Designing a nanobody against RsfS, mutation by mutation

The starting design was a 112-residue nanobody modelled against the ribosomal silencing factor RsfS from Ichthyocystis. The structures were computed rather than measured, so every effect on binding below is a prediction. Numbering runs sequentially along each chain, not by an antibody scheme.

Target sequence: MDDLLHQLIINTLETHKAQDVVFLDTSSFSTIFDSMIVASVGNPRHVQALGRYLVEALRKDKYQIVGVEGEGDGNWILIDAGVTIIHIMLTEVREYYAIEELWNKSPGSSRK

Starting nanobody: EVQLVESGGGLVQAGGSLRLSCVASGITYPMLAGAWYRQPPGNERDWVATIVPTITLYADSVKGRFTVSRDNAKNTLYLQMNSLEPEDTATYYCWDNGEKIWGQGTLVTVSS

Modelled complex:
């Protein structure tokens, strides 16, 4: 159920003022998950709060949460929702690691 | 100032194993987003594996045989290569996506 899950995630992120929300189709180079969503916010407390809001939204609608990483430091929270991986990052941390570029350079990561 | 140094390459018979290391120095943040590439003789540099927090991805040609891992305390990426084939012969390069830097490479030669 990718469209409804994707809509829930993006709506939650936007409602809570995440910036530069990006969807990446990863199905061409991963068989474990189909997509990634990356978003940034401006301060560590906002990163932490957004992580909590997203976990709550996923649980309320009975979506699987395989794992959550990075909750404590406010730099980079990763939420594994099974078919979709969500990255919530402090803006400067997102710019530094640039994981979107890394995916785009992998075989099969370009638009078809 | 910033350097990646690969080591662990060498000559190995088909079916053998090697463990490559990539040690980072002078980096700003931990090496959380990294990759291994390889350049076979006379060919272009090909993607092998990517590691980010909780996620590892592999090129189809190495899935099940190679394992990428990370030791953040040592700023080191590893590539465990098992069941090596002559087609794995290449110079292997480490990439740190945060600092946007390559290592110098380590040569792996797999003989039949």

The nanobody's CDR1 lay against target Tyr96 and Tyr97, on a helix, and reached Trp76 on a strand. CDR2 covered a largely hydrophobic patch including target Phe29, Phe33, Trp76, Leu102 and Trp103. In CDR3, Asn97 hydrogen-bonded to the backbone of target Tyr97 and Ala98, and Glu99 to target Tyr96. All mutations below were in the nanobody.

1. The first design had isoleucine in place of Val52 and methionine in place of Gly98, and was predicted to bind far more weakly than the start. In CDR2, Val52 had grazed target Ile99, Leu102 and Trp103, while Gly98 in CDR3 had skimmed Tyr96 and Tyr97. No reliable pose emerged, and either added bulk might have caused crowding.

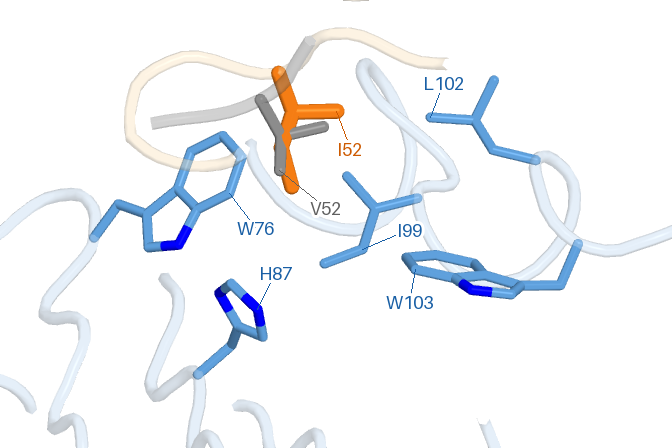
Isoleucine in place of Val52 near target Ile99, Leu102 and Trp103, with the old side chain gray, the new one orange and the target's residues blue. Here and below, any dashes link polar atoms that lie close in one sampled model; only those that persist from model to model count as bonds in the text.

2. With valine in place of Tyr29 and isoleucine in place of Asn97, predicted binding was far worse than for the start. Tyr29 in CDR1 had rested on target Tyr96 and Tyr97. Valine has less reach, and isoleucine cannot make Asn97's side-chain hydrogen bonds, but without a dependable pose neither could be singled out.

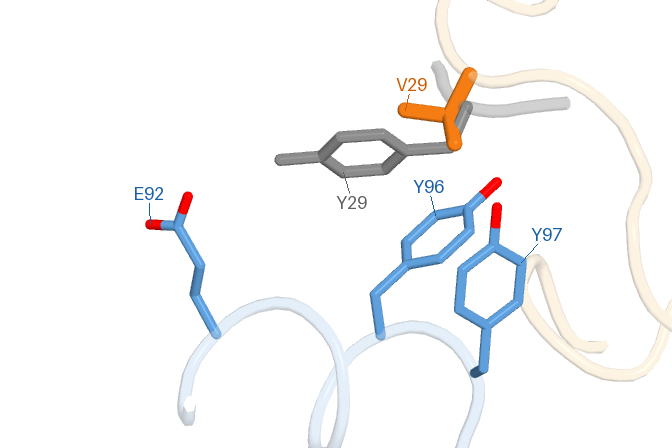
Valine in place of Tyr29, laid onto the earlier pose beside target Glu92, Tyr96 and Tyr97.

3. Serine in place of Leu57 was expected to come out about level with the start, which stayed the best design so far. This CDR2 position kept target Phe29 but lost Trp103, while nanobody Trp47 picked up Phe29 and Thr50 picked up Trp103. Those neighbours may have compensated.

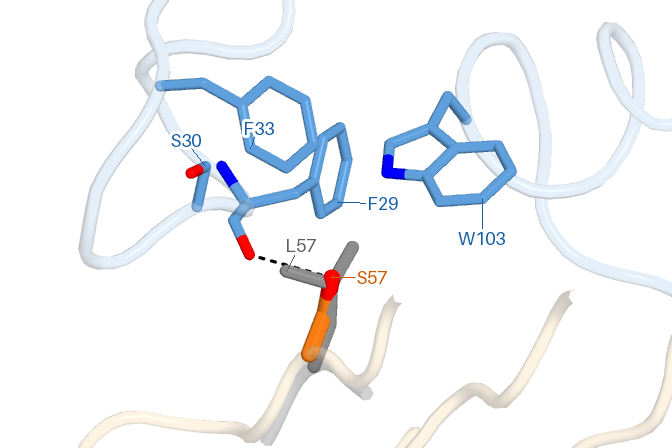
Serine in place of Leu57, near target Phe29 and Trp103.

4. Isoleucine in place of Ala33, with leucine in place of Val52, pushed predicted binding downward. Ala33 in CDR1 had sat against target Tyr97, and Val52 at the edge of the hydrophobic patch. The model could not settle on a pose, perhaps because one or both larger side chains lacked room.

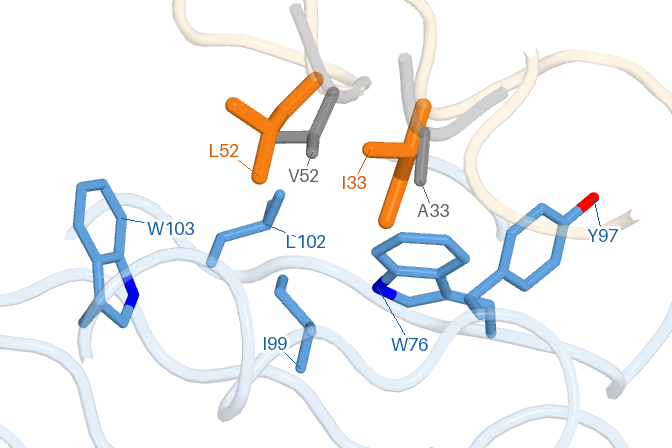
Isoleucine in place of Ala33 and leucine in place of Val52, with target Trp76, Tyr97 and Trp103.

5. Next came alanine in place of Gly34 with serine in place of Leu57, predicted to be a stronger binder than the start. Ser57 touched target Phe29 and Trp103, as leucine had, and position 34 in CDR1 made no lasting contact before or after. Serine alone had been neutral, which pointed to alanine, possibly through stiffening the backbone. This became the best design so far.

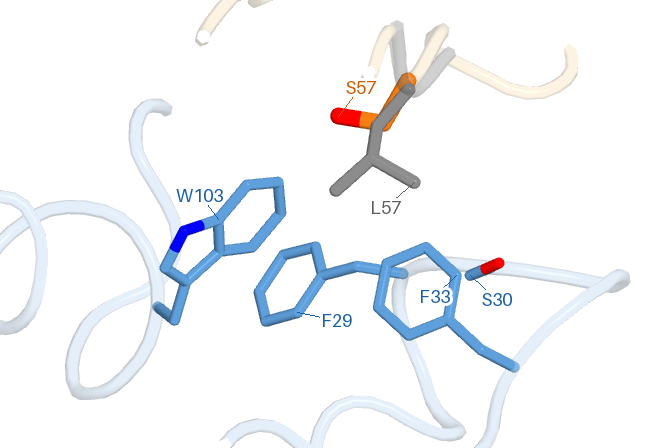
Serine in place of Leu57, with target Phe29, Phe33 and Trp103.

6. With histidine in place of Tyr29 and serine in place of Ile55, the design was predicted to bind worse. In the best design so far, Tyr29 hydrogen-bonded to target Glu92 and touched Val93, Tyr96 and Tyr97; histidine kept only Tyr96. Ile55 in CDR2 had nestled among target Phe33, Met36, Leu78 and Ile85, whereas serine met Phe33 and Trp103. Either loss of hydrophobic contact could have mattered.

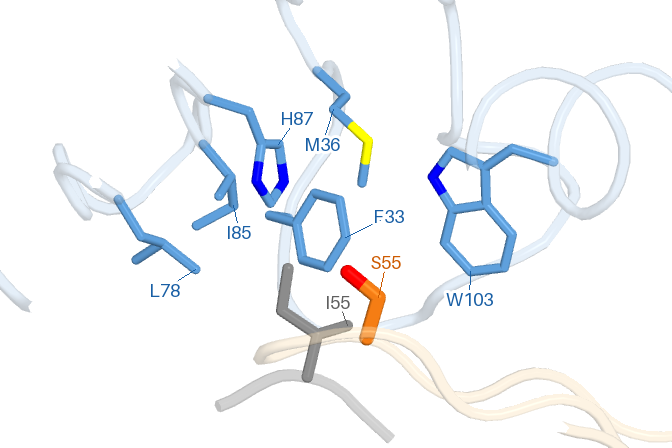
Serine in place of Ile55, among target Phe33, Met36, Leu78, Ile85 and Trp103.

7. Histidine in place of Asn97 was expected to fall behind the best design so far. The ring touched target Ala98 and Leu102, but the hydrogen bonds to the target backbone disappeared. So did nanobody Ala33's contact with target Tyr97 and Lys100's salt bridge to target Glu101. Asparagine's compact amide apparently suited that backbone better.

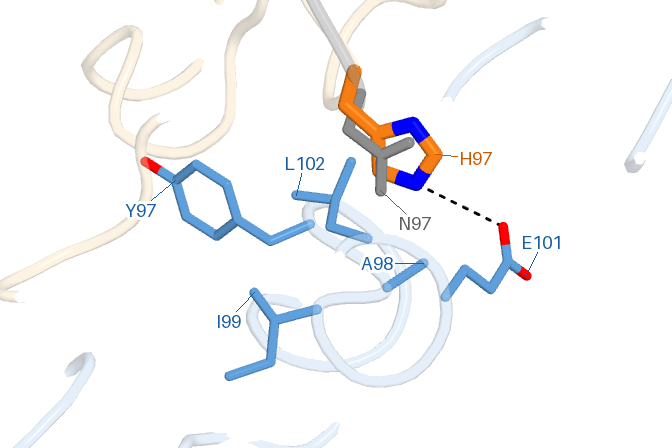
Histidine in place of Asn97, beside target Tyr97, Ala98, Glu101 and Leu102.

8. Tyrosine in place of Thr50 lowered predicted binding. Threonine, in CDR2, had touched target Leu102 and Trp103, while tyrosine kept only Leu102. Nanobody Arg45 also ended up near target Arg111, bringing two positive charges together. The ring probably fitted this spot poorly.

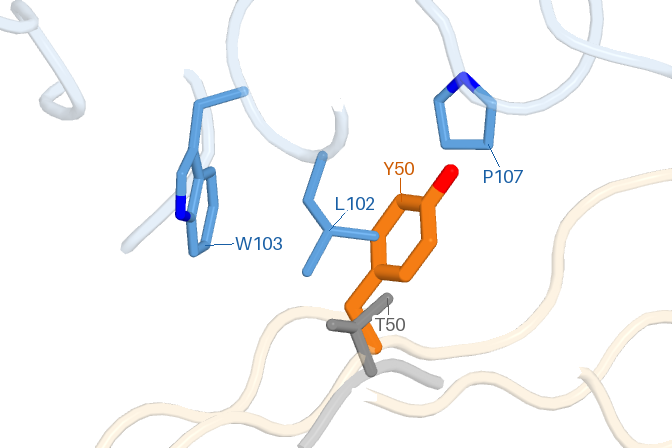
Tyrosine in place of Thr50, near target Leu102, Trp103 and Pro107.

9. The design with valine in place of Ile27 and tyrosine in place of Gly98 was modelled as a much weaker binder. It had no trustworthy pose. Ile27 in CDR1 had made no consistent contact, so a large ring beside target Tyr96 and Tyr97 was the likelier cause, though this was not isolated.

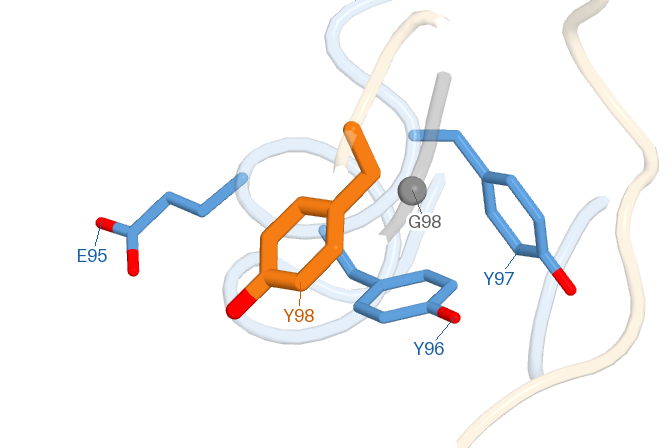
Tyrosine in place of Gly98, next to target Tyr96 and Tyr97.

10. With phenylalanine in place of Pro30 and glycine in place of Asp96, predicted binding was far worse. Pro30 in CDR1 had made a backbone hydrogen bond to target Tyr97, and Asp96 in CDR3 had only brushed target Tyr96. The pose became uncertain, perhaps because removing proline and adding glycine can both loosen loops.

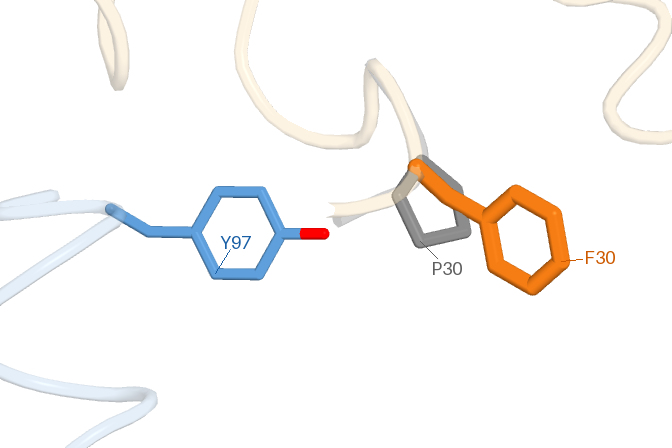
Phenylalanine in place of Pro30, laid onto the earlier pose beside target Tyr97.

11. Valine in place of Leu32, with phenylalanine in place of Glu99, was expected to trail the best design so far by a wide margin. Leu32 in CDR1 had contacted target Trp76 and Tyr97, and Glu99 had made a hydrogen bond to Tyr96 that phenylalanine's side chain cannot. No convincing pose remained to separate the effects.

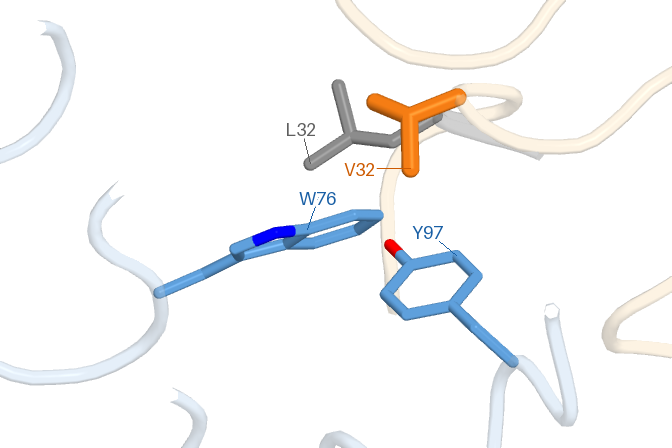
Valine in place of Leu32, by target Trp76 and Tyr97.

12. Tryptophan in place of Tyr29 and asparagine in place of Ile55 drove predicted binding sharply downward. The model found no reliable placement. Tryptophan lacks the hydroxyl that could bond to target Glu92, and asparagine would put a polar group in the greasy pocket around target Phe33 and Leu78. Either might have been responsible.

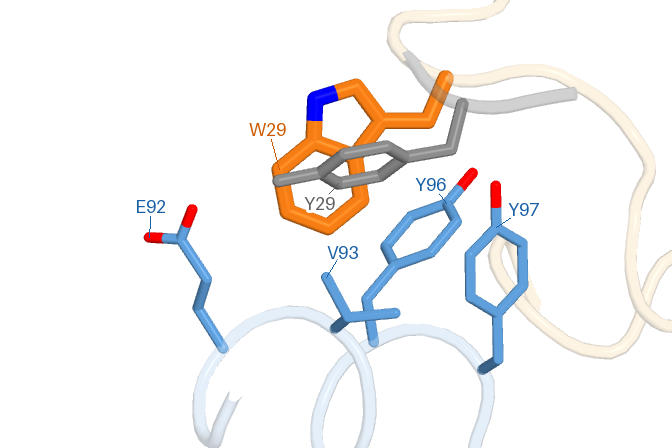
Tryptophan in place of Tyr29, with target Glu92, Val93, Tyr96 and Tyr97.

13. The design with tyrosine in place of Ser57 was the weaker binder in the prediction. It kept target Trp103 and traded Phe29 for Ser30 and Phe33. Since leucine and serine had performed alike here, the site seemed tolerant but ill suited to a large ring.

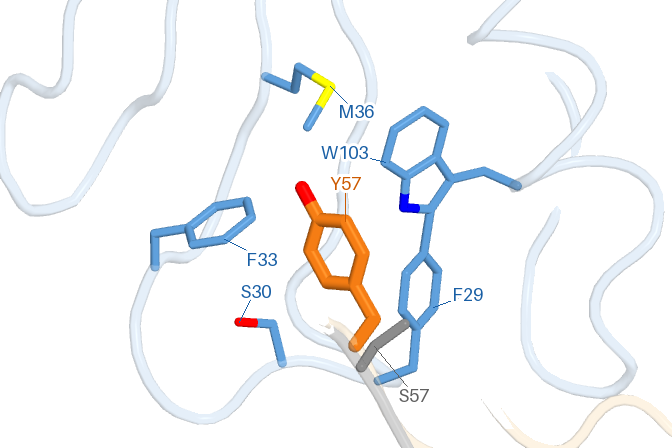
Tyrosine in place of Ser57, with target Phe29, Ser30, Phe33 and Trp103.

14. With leucine in place of Pro53, the design was predicted to bind far better. Proline, in CDR2, had touched only target Trp76. Leucine reached Leu78 as well, and neighbouring Val52 now rested on Trp76. The longer side chain probably covered this hydrophobic strand surface more fully. This became the best design so far.

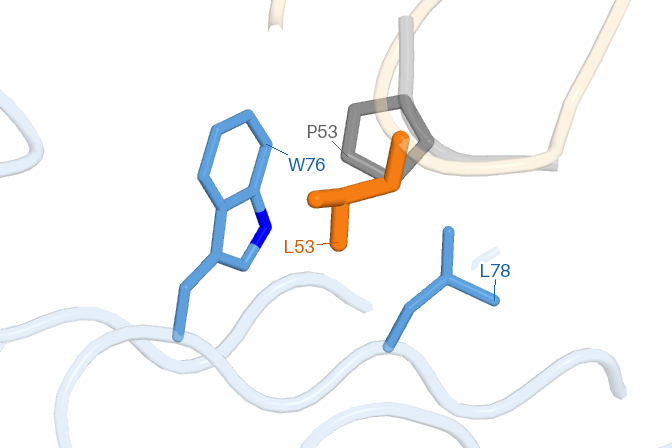
Leucine in place of Pro53, against target Trp76 and Leu78.

15. Glutamate in place of Gly98 was expected to land far behind the best design so far. Where glycine had lightly met target Tyr96 and Tyr97, no credible pose remained. Three different side chains here had now accompanied large drops, this one on its own, suggesting that the loop needed glycine's small size or flexibility.

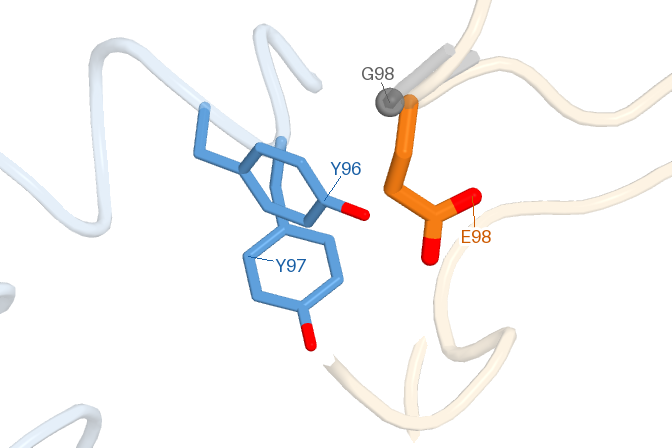
Glutamate in place of Gly98, beside target Tyr96 and Tyr97.

16. Valine in place of Leu32, with glutamine in place of Trp95, sent predicted binding steeply downward. Valine retained target Trp76 and Tyr97, CDR1 gained contacts with target Tyr96, and position 95 in CDR3 lost only a faint touch on target Leu102. These contacts did not explain the drop.

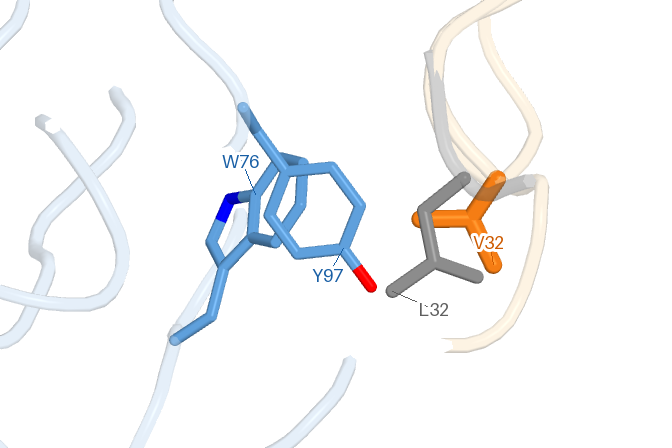
Valine in place of Leu32, with target Trp76 and Tyr97.

17. The design with arginine in place of Tyr29 and asparagine in place of Leu32 was predicted to be the stronger binder. Tyr29 had by now touched only target Tyr96; arginine lay along Tyr96 and Tyr97 and formed a salt bridge with Glu92. Asparagine kept target Trp76 and Tyr97 and added a hydrogen bond to Tyr97, while nanobody Trp95 gained target Pro107. Either new polar bond could have helped, and both mutations entered the best design so far.

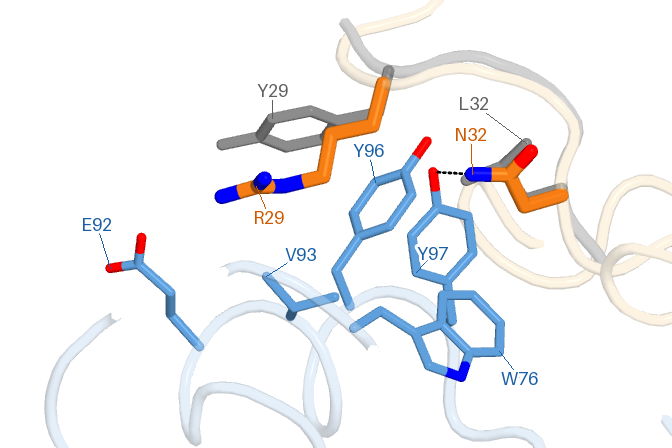
Arginine in place of Tyr29 and asparagine in place of Leu32, with target Trp76, Glu92, Tyr96 and Tyr97.

18. With lysine in place of Leu53 and serine in place of Thr54, predicted binding was about equal, and neither was kept. Lysine still lay across target Trp76 and Leu78 and added a salt bridge to Glu69. Serine hydrogen-bonded to Glu69, which threonine had simply touched. Nanobody Tyr37 and Trp95 lost target Pro107, perhaps offsetting those gains.

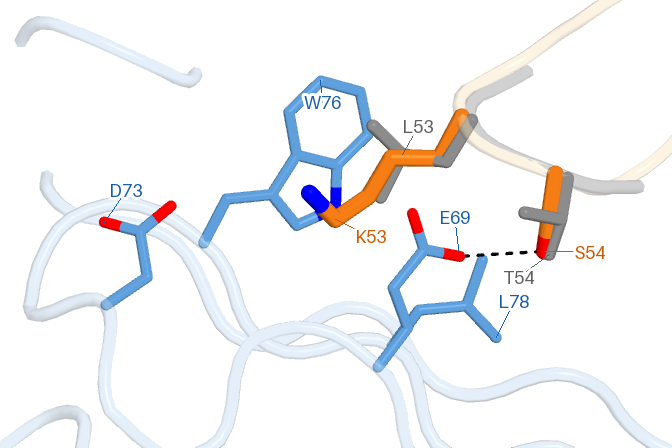
Lysine in place of Leu53 and serine in place of Thr54, with target Glu69, Trp76 and Leu78.

19. Tyrosine in place of Arg29 and proline in place of Leu53 were expected to leave the design far behind the best design so far. The pose shifted. Tyrosine touched target Val93, Tyr96 and Tyr97, with a backbone hydrogen bond to Tyr96, but the Glu92 salt bridge was gone. Proline lost target Leu78, and Val52 lost Trp76. This agreed with leucine's earlier benefit, though the two reversions were not separated.

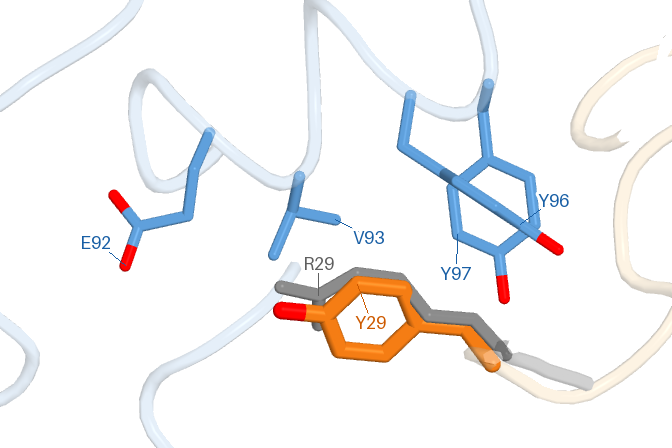
Tyrosine in place of Arg29, near target Glu92, Val93, Tyr96 and Tyr97.

The overall best was design 17, carrying Arg29, Asn32, Ala34, Leu53 and Ser57. It had a confidently modelled interface and was predicted to bind far better than the start.

Final nanobody: EVQLVESGGGLVQAGGSLRLSCVASGITRPMNAAAWYRQPPGNERDWVATIVLTITSYADSVKGRFTVSRDNAKNTLYLQMNSLEPEDTATYYCWDNGEKIWGQGTLVTVSS

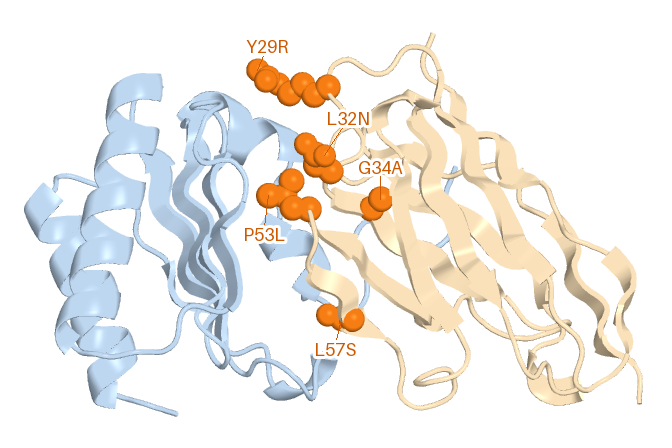
The whole final complex, with the target pale blue, the nanobody pale orange and side chains that differ from the start as orange spheres.

For this target, the predictions favored hydrophobic coverage from CDR2. The clearest gain came from a side chain at nanobody position 53 long enough to span target Trp76 and Leu78, with Ile55 retained against target Phe33, Leu78 and Ile85. Along the target's Glu92 to Ala98 stretch, they favored side chains that both pack and make polar bonds: Arg29 and Asn32 as a pair, Asn97 against the backbone, and probably Glu99. Alanine at 34 appeared to help indirectly.

The predictions disfavored replacing nanobody Gly98 or Asn97 and putting tyrosine at 50 or 57. On evidence from paired mutations only, they also argued against more bulk at 33 or 52, polar residues at 55, valine at 32, and replacing Pro30 or Trp95. Extra polar bonds to target Glu69 brought no net predicted gain.